Engineer: The surface this minibinder covers belongs to an adhesin from Gammaproteobacteria, and is made of several strands and their adjoining loops.

The target sequence is: MRMIFTFIFLLPALALADTTTYLCNYGSYSDQEGNHKVKNKFELNFIVDKDTSKSYLLGNNGSSEVKLFESSDQLAFIEITATGNLMTTAIDSKFNSVHSRNSIMFGEMLPSQYYGKCEVK

The starting binder is: QYITEVITIKKGNIEYIIAPLNGNPRAMRIVERKIKKLLELQKKGLKEVEILKFDEYEAIIKVKNLKKQ

The predicted pose of the binder on its target:
């Protein structure tokens, strides 16, 4: 039973071992047609793993690796999707956030810029 | 779960198209135009089109490509 006990403690330790989580919620967005209220909960969960220097955007069916860029007064997470869409998330020193999407749907441009706030966990 | 882009799943001559709308009216209009084009191809006997879901959150479209042999 030592293997089970060891794995159990390692799993919680990995959750606590040098990870930082940014939980971001967005209430509005803008596009070519103006400003809009987000109708459904739009939440993004960014996990920074300091041990591996890798960052992830967590979804229900798994995670996507994202690139983190840090400076003294901002964070930026960059995701490039498999089809080459660029998604960016900026977080300022007061935890305001902008999440920008340059999406193309069926050959048509579908850009959006989401506005919200993040919490550090 | 969230989906940030159109996903197409191909199984033989069948494609499942999953489009995230997330309450965006512009995205809904884009999907409507795509469905109209697909239905025109169905009318010509080139495709079979089934709309599995189309609400303000997402669209799921099954497309069977037809070929004469």
């Amino acid at each position: 039973m030592r293997m089970i006990f060891t794995f159990i403690f390692l799993l919680p330790a990995l959750a606590l071992a040098d990870t930082t989580t940014y939980l971001c919620n967005y209430g509005s967005y803008s596009d070519q047609e103006g400003n809009h209220k987000v109708k459904n909960k739009f939440e993004l969960n960014f996990i920074v793993d300091k041990d591996t220097s890798k960052s992830y955007l967590l979804g229900n069916n798994g995670s996507s690796e994202v690139k983190l860029f840090e400076s003294s007064d901002q964070l930026a997470f960059i995701e490039i999707t498999a089809t080459g869409n660029l998604m960016t998330t900026a977080i300022d020193s007061k935890f305001n956030s902008v999440h920008s999407r340059n999406s193309i749907m069926f050959g048509e441009m579908l850009p959006s810029q989401y506005y919200g706030k993040c919490e550090v966990k | 779960q969230y989906i940030t882009e159109v996903i197409t799943i191909k199984k033989g001559n069948i494609e499942y198209i999953i489009a995230p709308l997330n309450g965006n009216p512009r995205a809904m209009r884009i999907v409507e135009r795509k469905i109209k084009k697909l239905l025109e191809l169905q009318k010509k006997g080139l495709k079979e089109v089934e709309i599995l879901k189309f609400d303000e959150y997402e669209a799921i479209i099954k497309v069977k490509n037809l070929k004469k042999q």

Analyst: All the structures and outcomes here are computational predictions, so every effect on binding is computed rather than measured. Each step makes substitutions in the binder and is compared with the parent sequence, the best design so far.

Engineer: Take Glu5→Gln, Asn24→Tyr and Arg33→His. Loop residue Glu5 hydrogen-bonds to target Thr81, Thr83 and Asn85, Asn24 rests on target Tyr29, and helical Arg33 forms a salt bridge with target Glu108. What happens?

Analyst: The variant ranks far worse, with no reliable placement on the target. Two charged contacts are altered at once, which may be the cost.

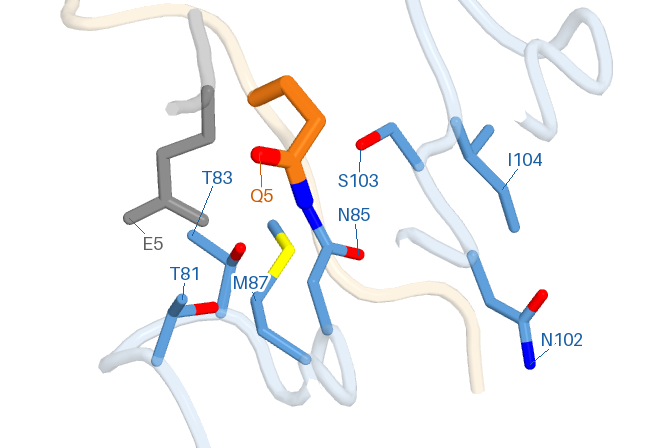
Glu5→Gln near target Thr81, Thr83 and Asn85, with the old side chain gray, the new one orange and target residues blue. Throughout, dashed lines are the polar contacts of just the one model drawn; a bond that most other predictions lack is treated as absent in the text.

Engineer: What about Glu5→Arg, Arg29→Glu and Glu56→Lys? Besides the hydrogen bonds of Glu5, these involve Arg29's salt bridge to target Glu33 and Glu56's glancing contact with target Lys39.

Analyst: Predicted affinity decreases sharply, and the binder's position becomes uncertain. All three charges reverse, plausibly setting like against like at target Glu33 and Lys39.

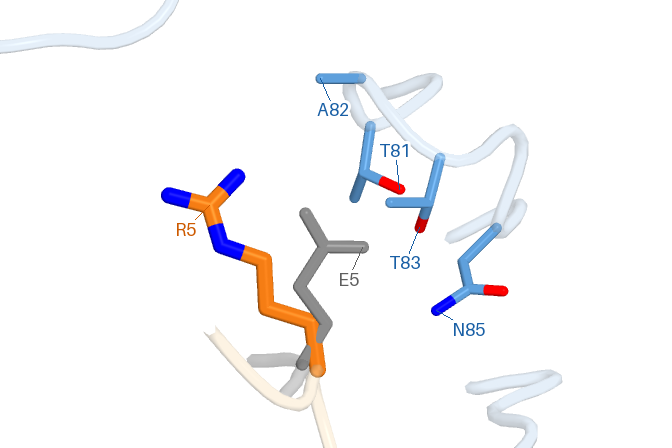
Glu5→Arg beside target Thr81, Thr83 and Asn85.

Engineer: And Ile3→Asn with Glu5→Thr? Ile3 only grazes target Arg101, while Glu5 has its three polar partners.

Analyst: The pair is predicted to be deleterious, and no dependable complex emerges. Threonine is short and uncharged, so it probably cannot replace a carboxylate that accepts several hydrogen bonds.

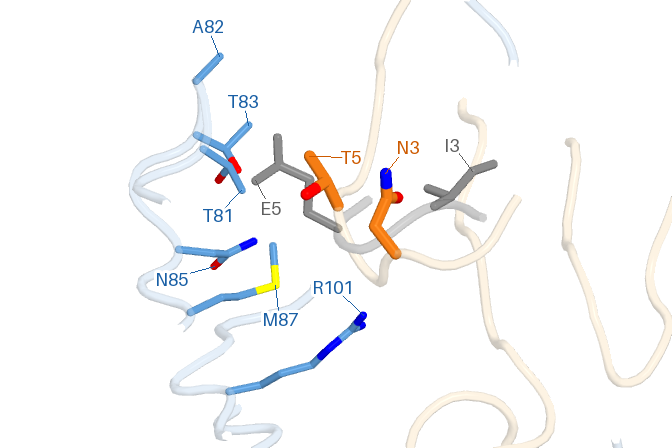
Ile3→Asn and Glu5→Thr with target Thr81, Thr83, Asn85 and Arg101.

Engineer: Next come Val6→Gln, Ala19→Met and Glu56→Ala. Val6 and strand residue Ala19 both lie against target Met105 and Phe106, and Glu56 brushes target Lys39.

Analyst: These are predicted to destabilize the complex greatly, leaving its geometry unresolved. A polar amide may suit that greasy patch poorly, or methionine may crowd it.

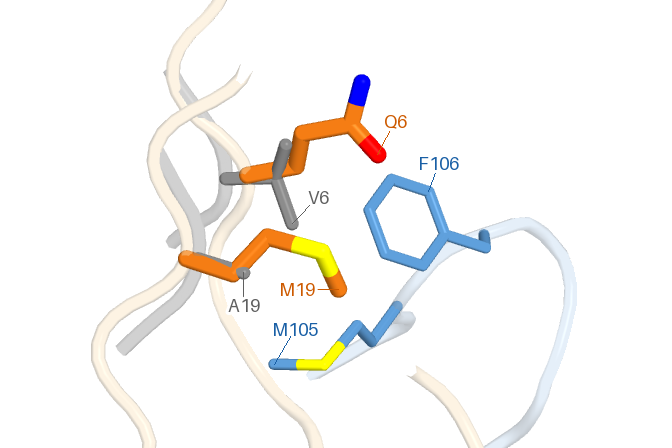
Val6→Gln and Ala19→Met at target Met105 and Phe106.

Engineer: How do Tyr2→Trp, Ile30→Glu and Glu56→Gly fare? Tyr2 contacts target Leu44 and Leu57, helical Ile30 nestles among target Met105, Phe106, Glu108 and Leu110, and Glu56 is peripheral.

Analyst: They underperform badly in silico, without a trustworthy binding mode. One suspect is the new Glu30, a negative charge amid hydrophobic groups and close to target Glu108.

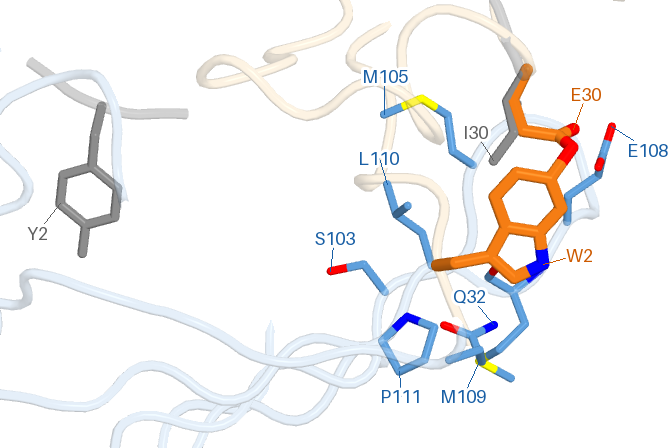
Tyr2→Trp and Ile30→Glu, with target Met105, Glu108 and Leu110.

Engineer: Consider Glu5→Asp and Leu21→Ile. Glu5 bonds to target Thr81, Thr83 and Asn85, while loop residue Leu21 has no consistent partner.

Analyst: This ranks better and becomes the parent sequence. Asp5 keeps all three partners and adds a hydrogen bond to the backbone of target Thr83, although binder Ala19 loses target Met105. Ile21 still makes no lasting contact. A carboxylate appears to suit this site, but neither substitution is tested alone.

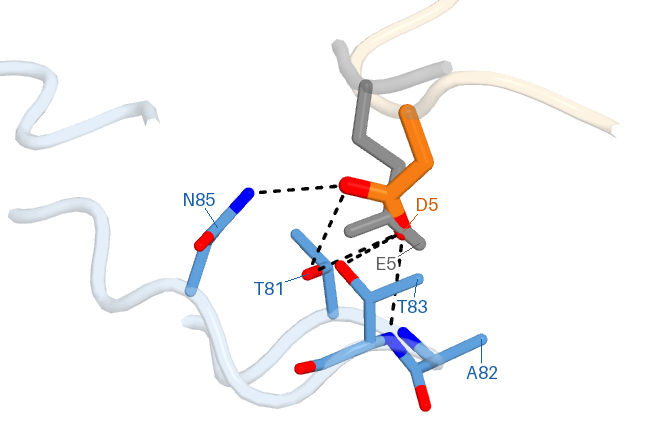
Glu5→Asp among target Thr81, Ala82, Thr83 and Asn85.

Engineer: From there, what of Tyr2→Met and Lys34→Glu? Tyr2 now sits on target Phe42 and Leu44, and helical Lys34 on target Phe106.

Analyst: Predicted affinity decreases a great deal. Met2 finds no stable contact, and binder Asp5 loses its bond to the target backbone, while Glu34 still touches target Phe106. The aromatic ring may help anchor the binder's N-terminus, though the charge reversal could also matter.

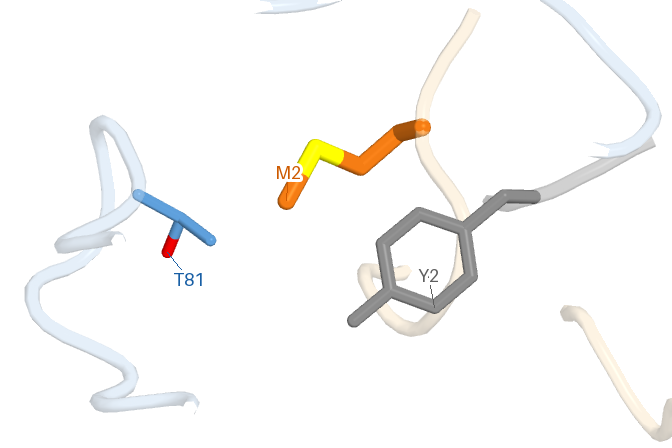
Tyr2→Met, shown with target Thr81.

Engineer: What does Ala27→Leu do alone? Ala27 is in the helix, against target Leu110.

Analyst: It is predicted to be strongly deleterious, and the binder has no well-defined placement. The helix probably lies too close to the target here to admit a larger side chain, even a hydrophobic one.

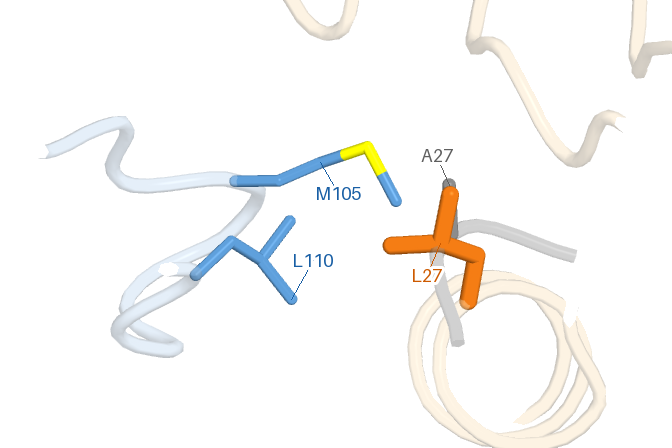
Ala27→Leu next to target Met105 and Leu110.

Engineer: Then Ala19→Lys, Arg26→Lys and Ile30→Lys? Ala19 touches target Phe106, and Ile30 fills the patch around it. Helical Arg26 leans on target Gln32 and Leu110, pairs with target Glu33 and hydrogen-bonds to the backbone of target Met109.

Analyst: That ranks far worse, with the docking left uncertain. Two lysines would bring charge onto a nonpolar surface, and the third probably cannot match arginine's spread of hydrogen bonds.

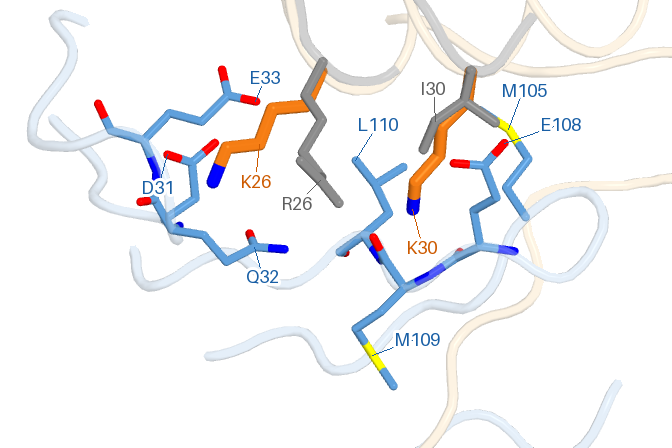
Arg26→Lys and Ile30→Lys near target Glu33, Met105, Met109 and Leu110.

Engineer: Suppose we take Asp5→Asn, Arg26→Ile and Ala27→Leu. Asp5 holds the target's threonine-rich site, Arg26 links target Glu33 and Met109, and Ala27 meets target Leu110.

Analyst: The set is predicted to destabilize the complex severely, and gives no credible arrangement. Ala27→Leu has a large effect by itself, so this says little about the other two.

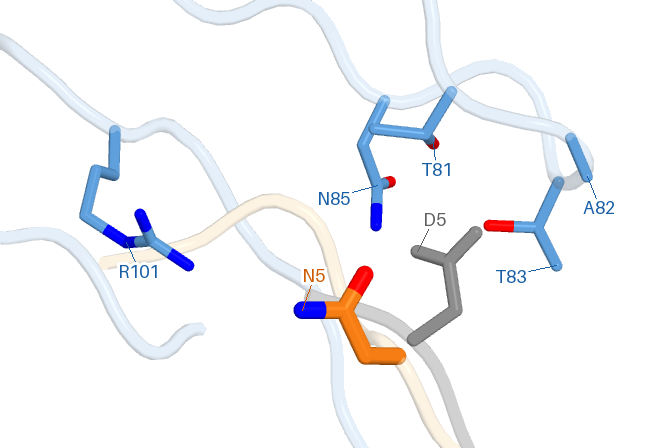
Asp5→Asn beside target Thr81, Thr83 and Asn85.

Engineer: How about Ile17→Val, Pro20→Ala and Arg26→Tyr? In the strand, Ile17 contacts target Phe106 and Pro20 skims target Met105. Arg26 has its salt bridge and backbone bond.

Analyst: The variant underperforms by a wide margin in silico, and its orientation is unsettled. Tyrosine cannot form the salt bridge to target Glu33, and the two smaller residues may loosen the packing.

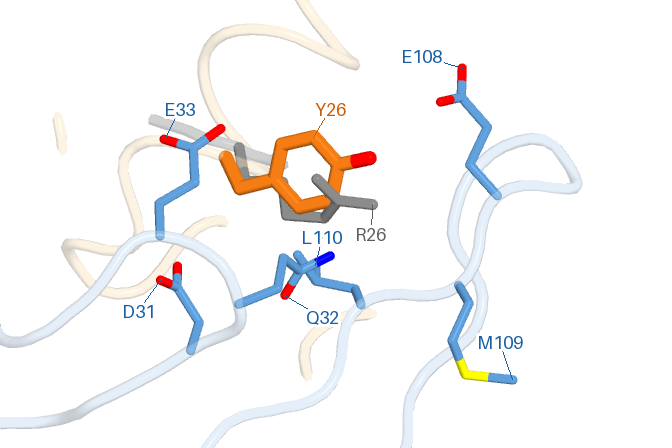
Arg26→Tyr with target Gln32, Glu33, Met109 and Leu110.

Engineer: Now Asp5→Ser, Val6→Ile and Tyr57→Val. Asp5 has its hydrogen-bond network, Val6 lies on target Met105 and Phe106, and loop residue Tyr57 just reaches target Asn40.

Analyst: Predicted affinity decreases. Ile6 and Val57 keep much the same contacts, but Ser5 has no lasting partner and binder Thr4 loses target Met87. That points to the missing carboxylate, without isolating it.

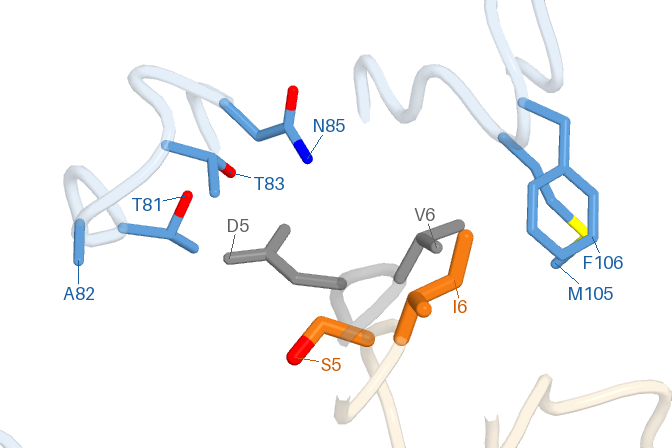
Asp5→Ser and Val6→Ile near target Thr81, Thr83, Met105 and Phe106.

Engineer: What about Ile7→Glu, Asn22→Leu and Lys34→Tyr? Neither strand residue Ile7 nor loop residue Asn22 has a regular target contact, and Lys34 rests on target Phe106.

Analyst: Together they are predicted to be beneficial, and all enter the parent sequence. Leu22 settles against target Phe42, Arg101 and Tyr114, and its backbone hydrogen-bonds to that tyrosine. Glu7 bonds to target Asn61, and Tyr34 stays on target Phe106. Covering more aromatic surface may outweigh the few contacts lost near the binder's N-terminus, though the credit is shared.

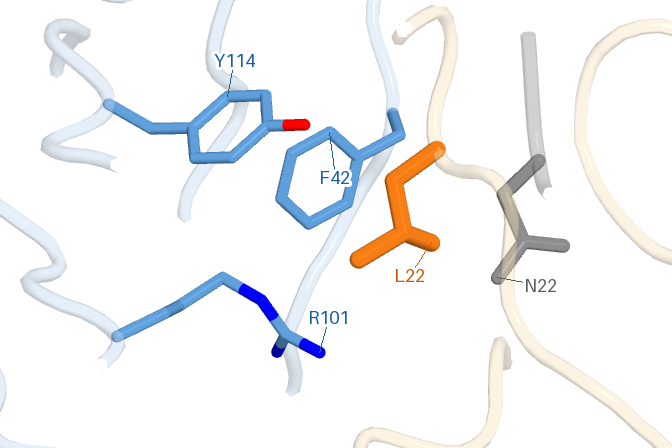
Asn22→Leu with target Phe42, Arg101 and Tyr114.

Engineer: And Ile3→Leu, Gly23→Asp and Tyr57→Leu? Ile3 grazes target Asn61, and loop residue Gly23 grazes target Tyr29 and Val38. Tyr57 now covers target Val38, Asn40 and Phe42, and bonds to that asparagine's backbone.

Analyst: This ranks worse. Asp23 gains hydrogen bonds to target Lys39 and Asn40, but Leu57 retains only packing against target Asn40, and Leu3 hardly engages. The new bonds may not repay the loss of the ring or of glycine's backbone freedom.

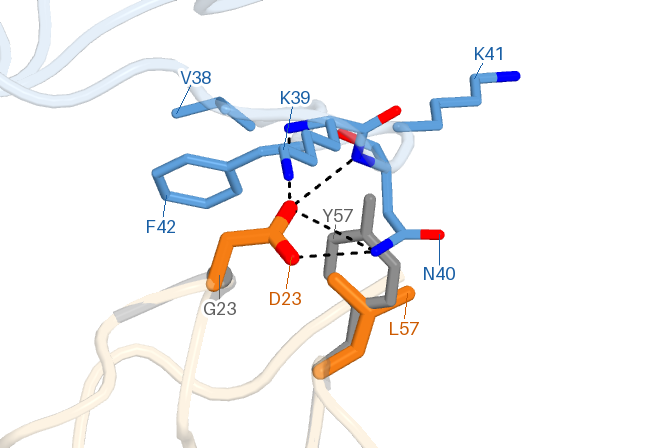
Gly23→Asp and Tyr57→Leu along target Val38, Lys39, Asn40 and Phe42.

Engineer: Take Thr4→Ser, Asp5→Glu and Glu56→Asp. Thr4 touches target Leu57, hydrogen-bonds to target Glu79 and, through its backbone, to target Arg101. Asp5 has its three polar partners, and Glu56 skims target Lys39 and Asn40.

Analyst: The trio is predicted to stabilize the complex and is carried forward. Ser4 keeps both hydrogen bonds, Glu5 adds the backbones of target Ala82 and Thr83, and Asp56 lies against target Lys39. Binder Tyr2 gains target Leu44, Leu57 and a backbone bond to Asn60, while binder Tyr57 loses target Asn40. The N-terminal loop seems better seated, and the preferred acid length may depend on its neighbors.

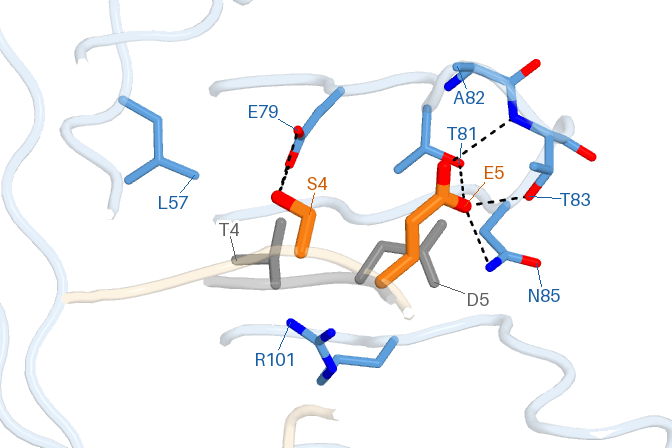
Thr4→Ser and Asp5→Glu near target Glu79, Thr81, Thr83 and Arg101.

Engineer: What does Pro25→Lys do? Pro25, near the start of the helix, contacts target Tyr29 and Lys39.

Analyst: Predicted affinity increases, so Lys25 joins the parent sequence. Its backbone hydrogen-bonds to target Tyr29, while binder Asn24 gives up its bond to that residue. Proline has no backbone NH, so the gain may come from freeing the backbone more than from adding charge.

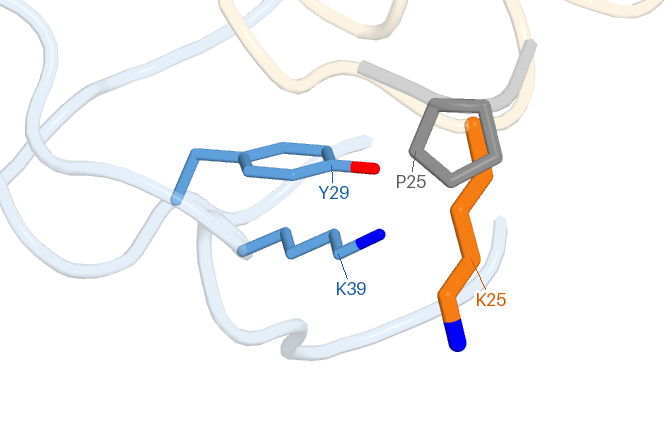
Pro25→Lys beside target Tyr29 and Lys39.

Engineer: How do Ile30→Phe and Arg33→Phe compare? Ile30 occupies the patch between target Met105 and Leu110, and Arg33 pairs with target Glu108.

Analyst: They are predicted to be highly deleterious, with no convincing fit. The salt bridge cannot survive, and a ring may be too bulky for isoleucine's space.

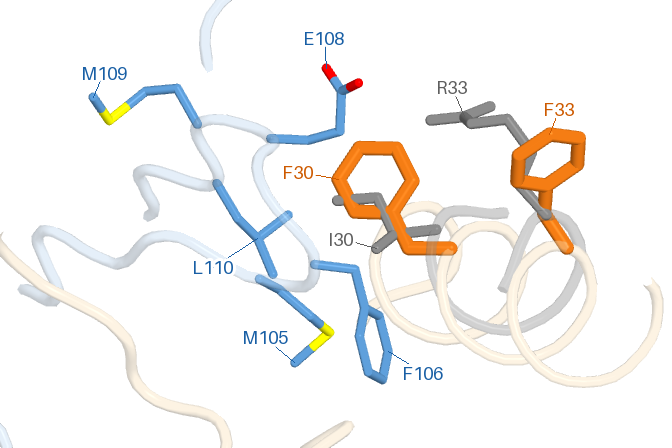
Ile30→Phe and Arg33→Phe near target Met105, Phe106, Glu108 and Leu110.

Engineer: And Glu7→Ile, Tyr34→Glu and Tyr57→Gln? Glu7 now only brushes target Asn60 and Asn61, Tyr34 lies on target Phe106, and Tyr57 lightly touches target Phe42.

Analyst: The variant underperforms in silico. Gln57 bonds to the backbone of target Asn40, and Ile7 and Glu34 keep similar contacts. However, binder Arg26 loses its salt bridge and binder Glu5 its bond to the backbone of target Thr83. The local contacts don't explain those distant losses.

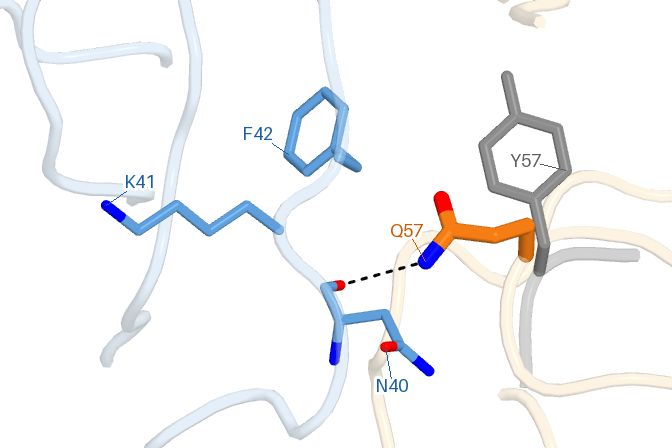
Tyr57→Gln by target Asn40, Lys41 and Phe42.

Engineer: Which design comes out best overall?

Analyst: The parent sequence produced by Pro25→Lys, which ranks far better than the start and has a confidently predicted interface. It also carries Thr4→Ser, Ile7→Glu, Leu21→Ile, Asn22→Leu, Lys34→Tyr and Glu56→Asp, with position 5 back at glutamate.

Its sequence is: QYISEVETIKKGNIEYIIAPILGNKRAMRIVERYIKKLLELQKKGLKEVEILKFDDYEAIIKVKNLKKQ

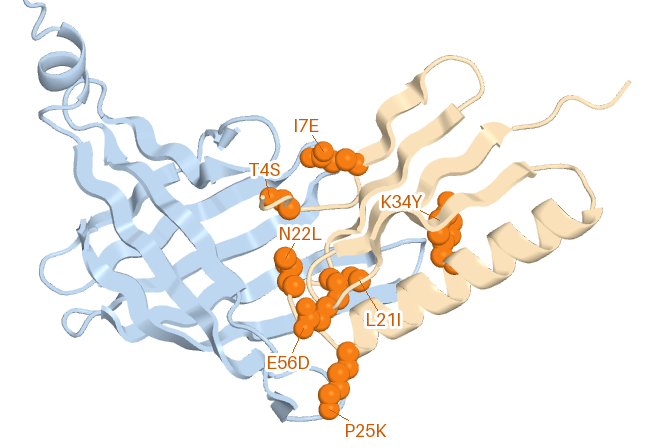
The whole final complex, with the target pale blue, the binder pale orange and side chains that differ from the start as orange spheres.

Engineer: So what does this target want from a binder?

Analyst: In the N-terminal loop, the predictions favor a carboxylate at binder position 5, facing target Thr81, Thr83 and Asn85. They also favor tyrosine at 2, over target Phe42, Leu44 and Leu57, and a small hydroxyl side chain at 4 for target Glu79.

On the target's Met105, Phe106 and Leu110 patch, they favor closely fitted nonpolar residues: the binder's Val6, Ile17, Ala19, Ala27 and Ile30, with Tyr34 alongside. At the rim, binder Arg26 and Arg29 pair with target Glu33, and binder Arg33 with target Glu108. Binder Leu22 extends the interface over target Phe42 and Arg101, and lysine is preferred to proline at binder position 25.

The predictions argue against losing the acid at binder position 5, removing those arginines, putting charge at 19 or 30, or adding bulk at 27. Only the substitutions at 25 and 27 are tested singly, so the other preferences are inferred from combinations and modelled contacts.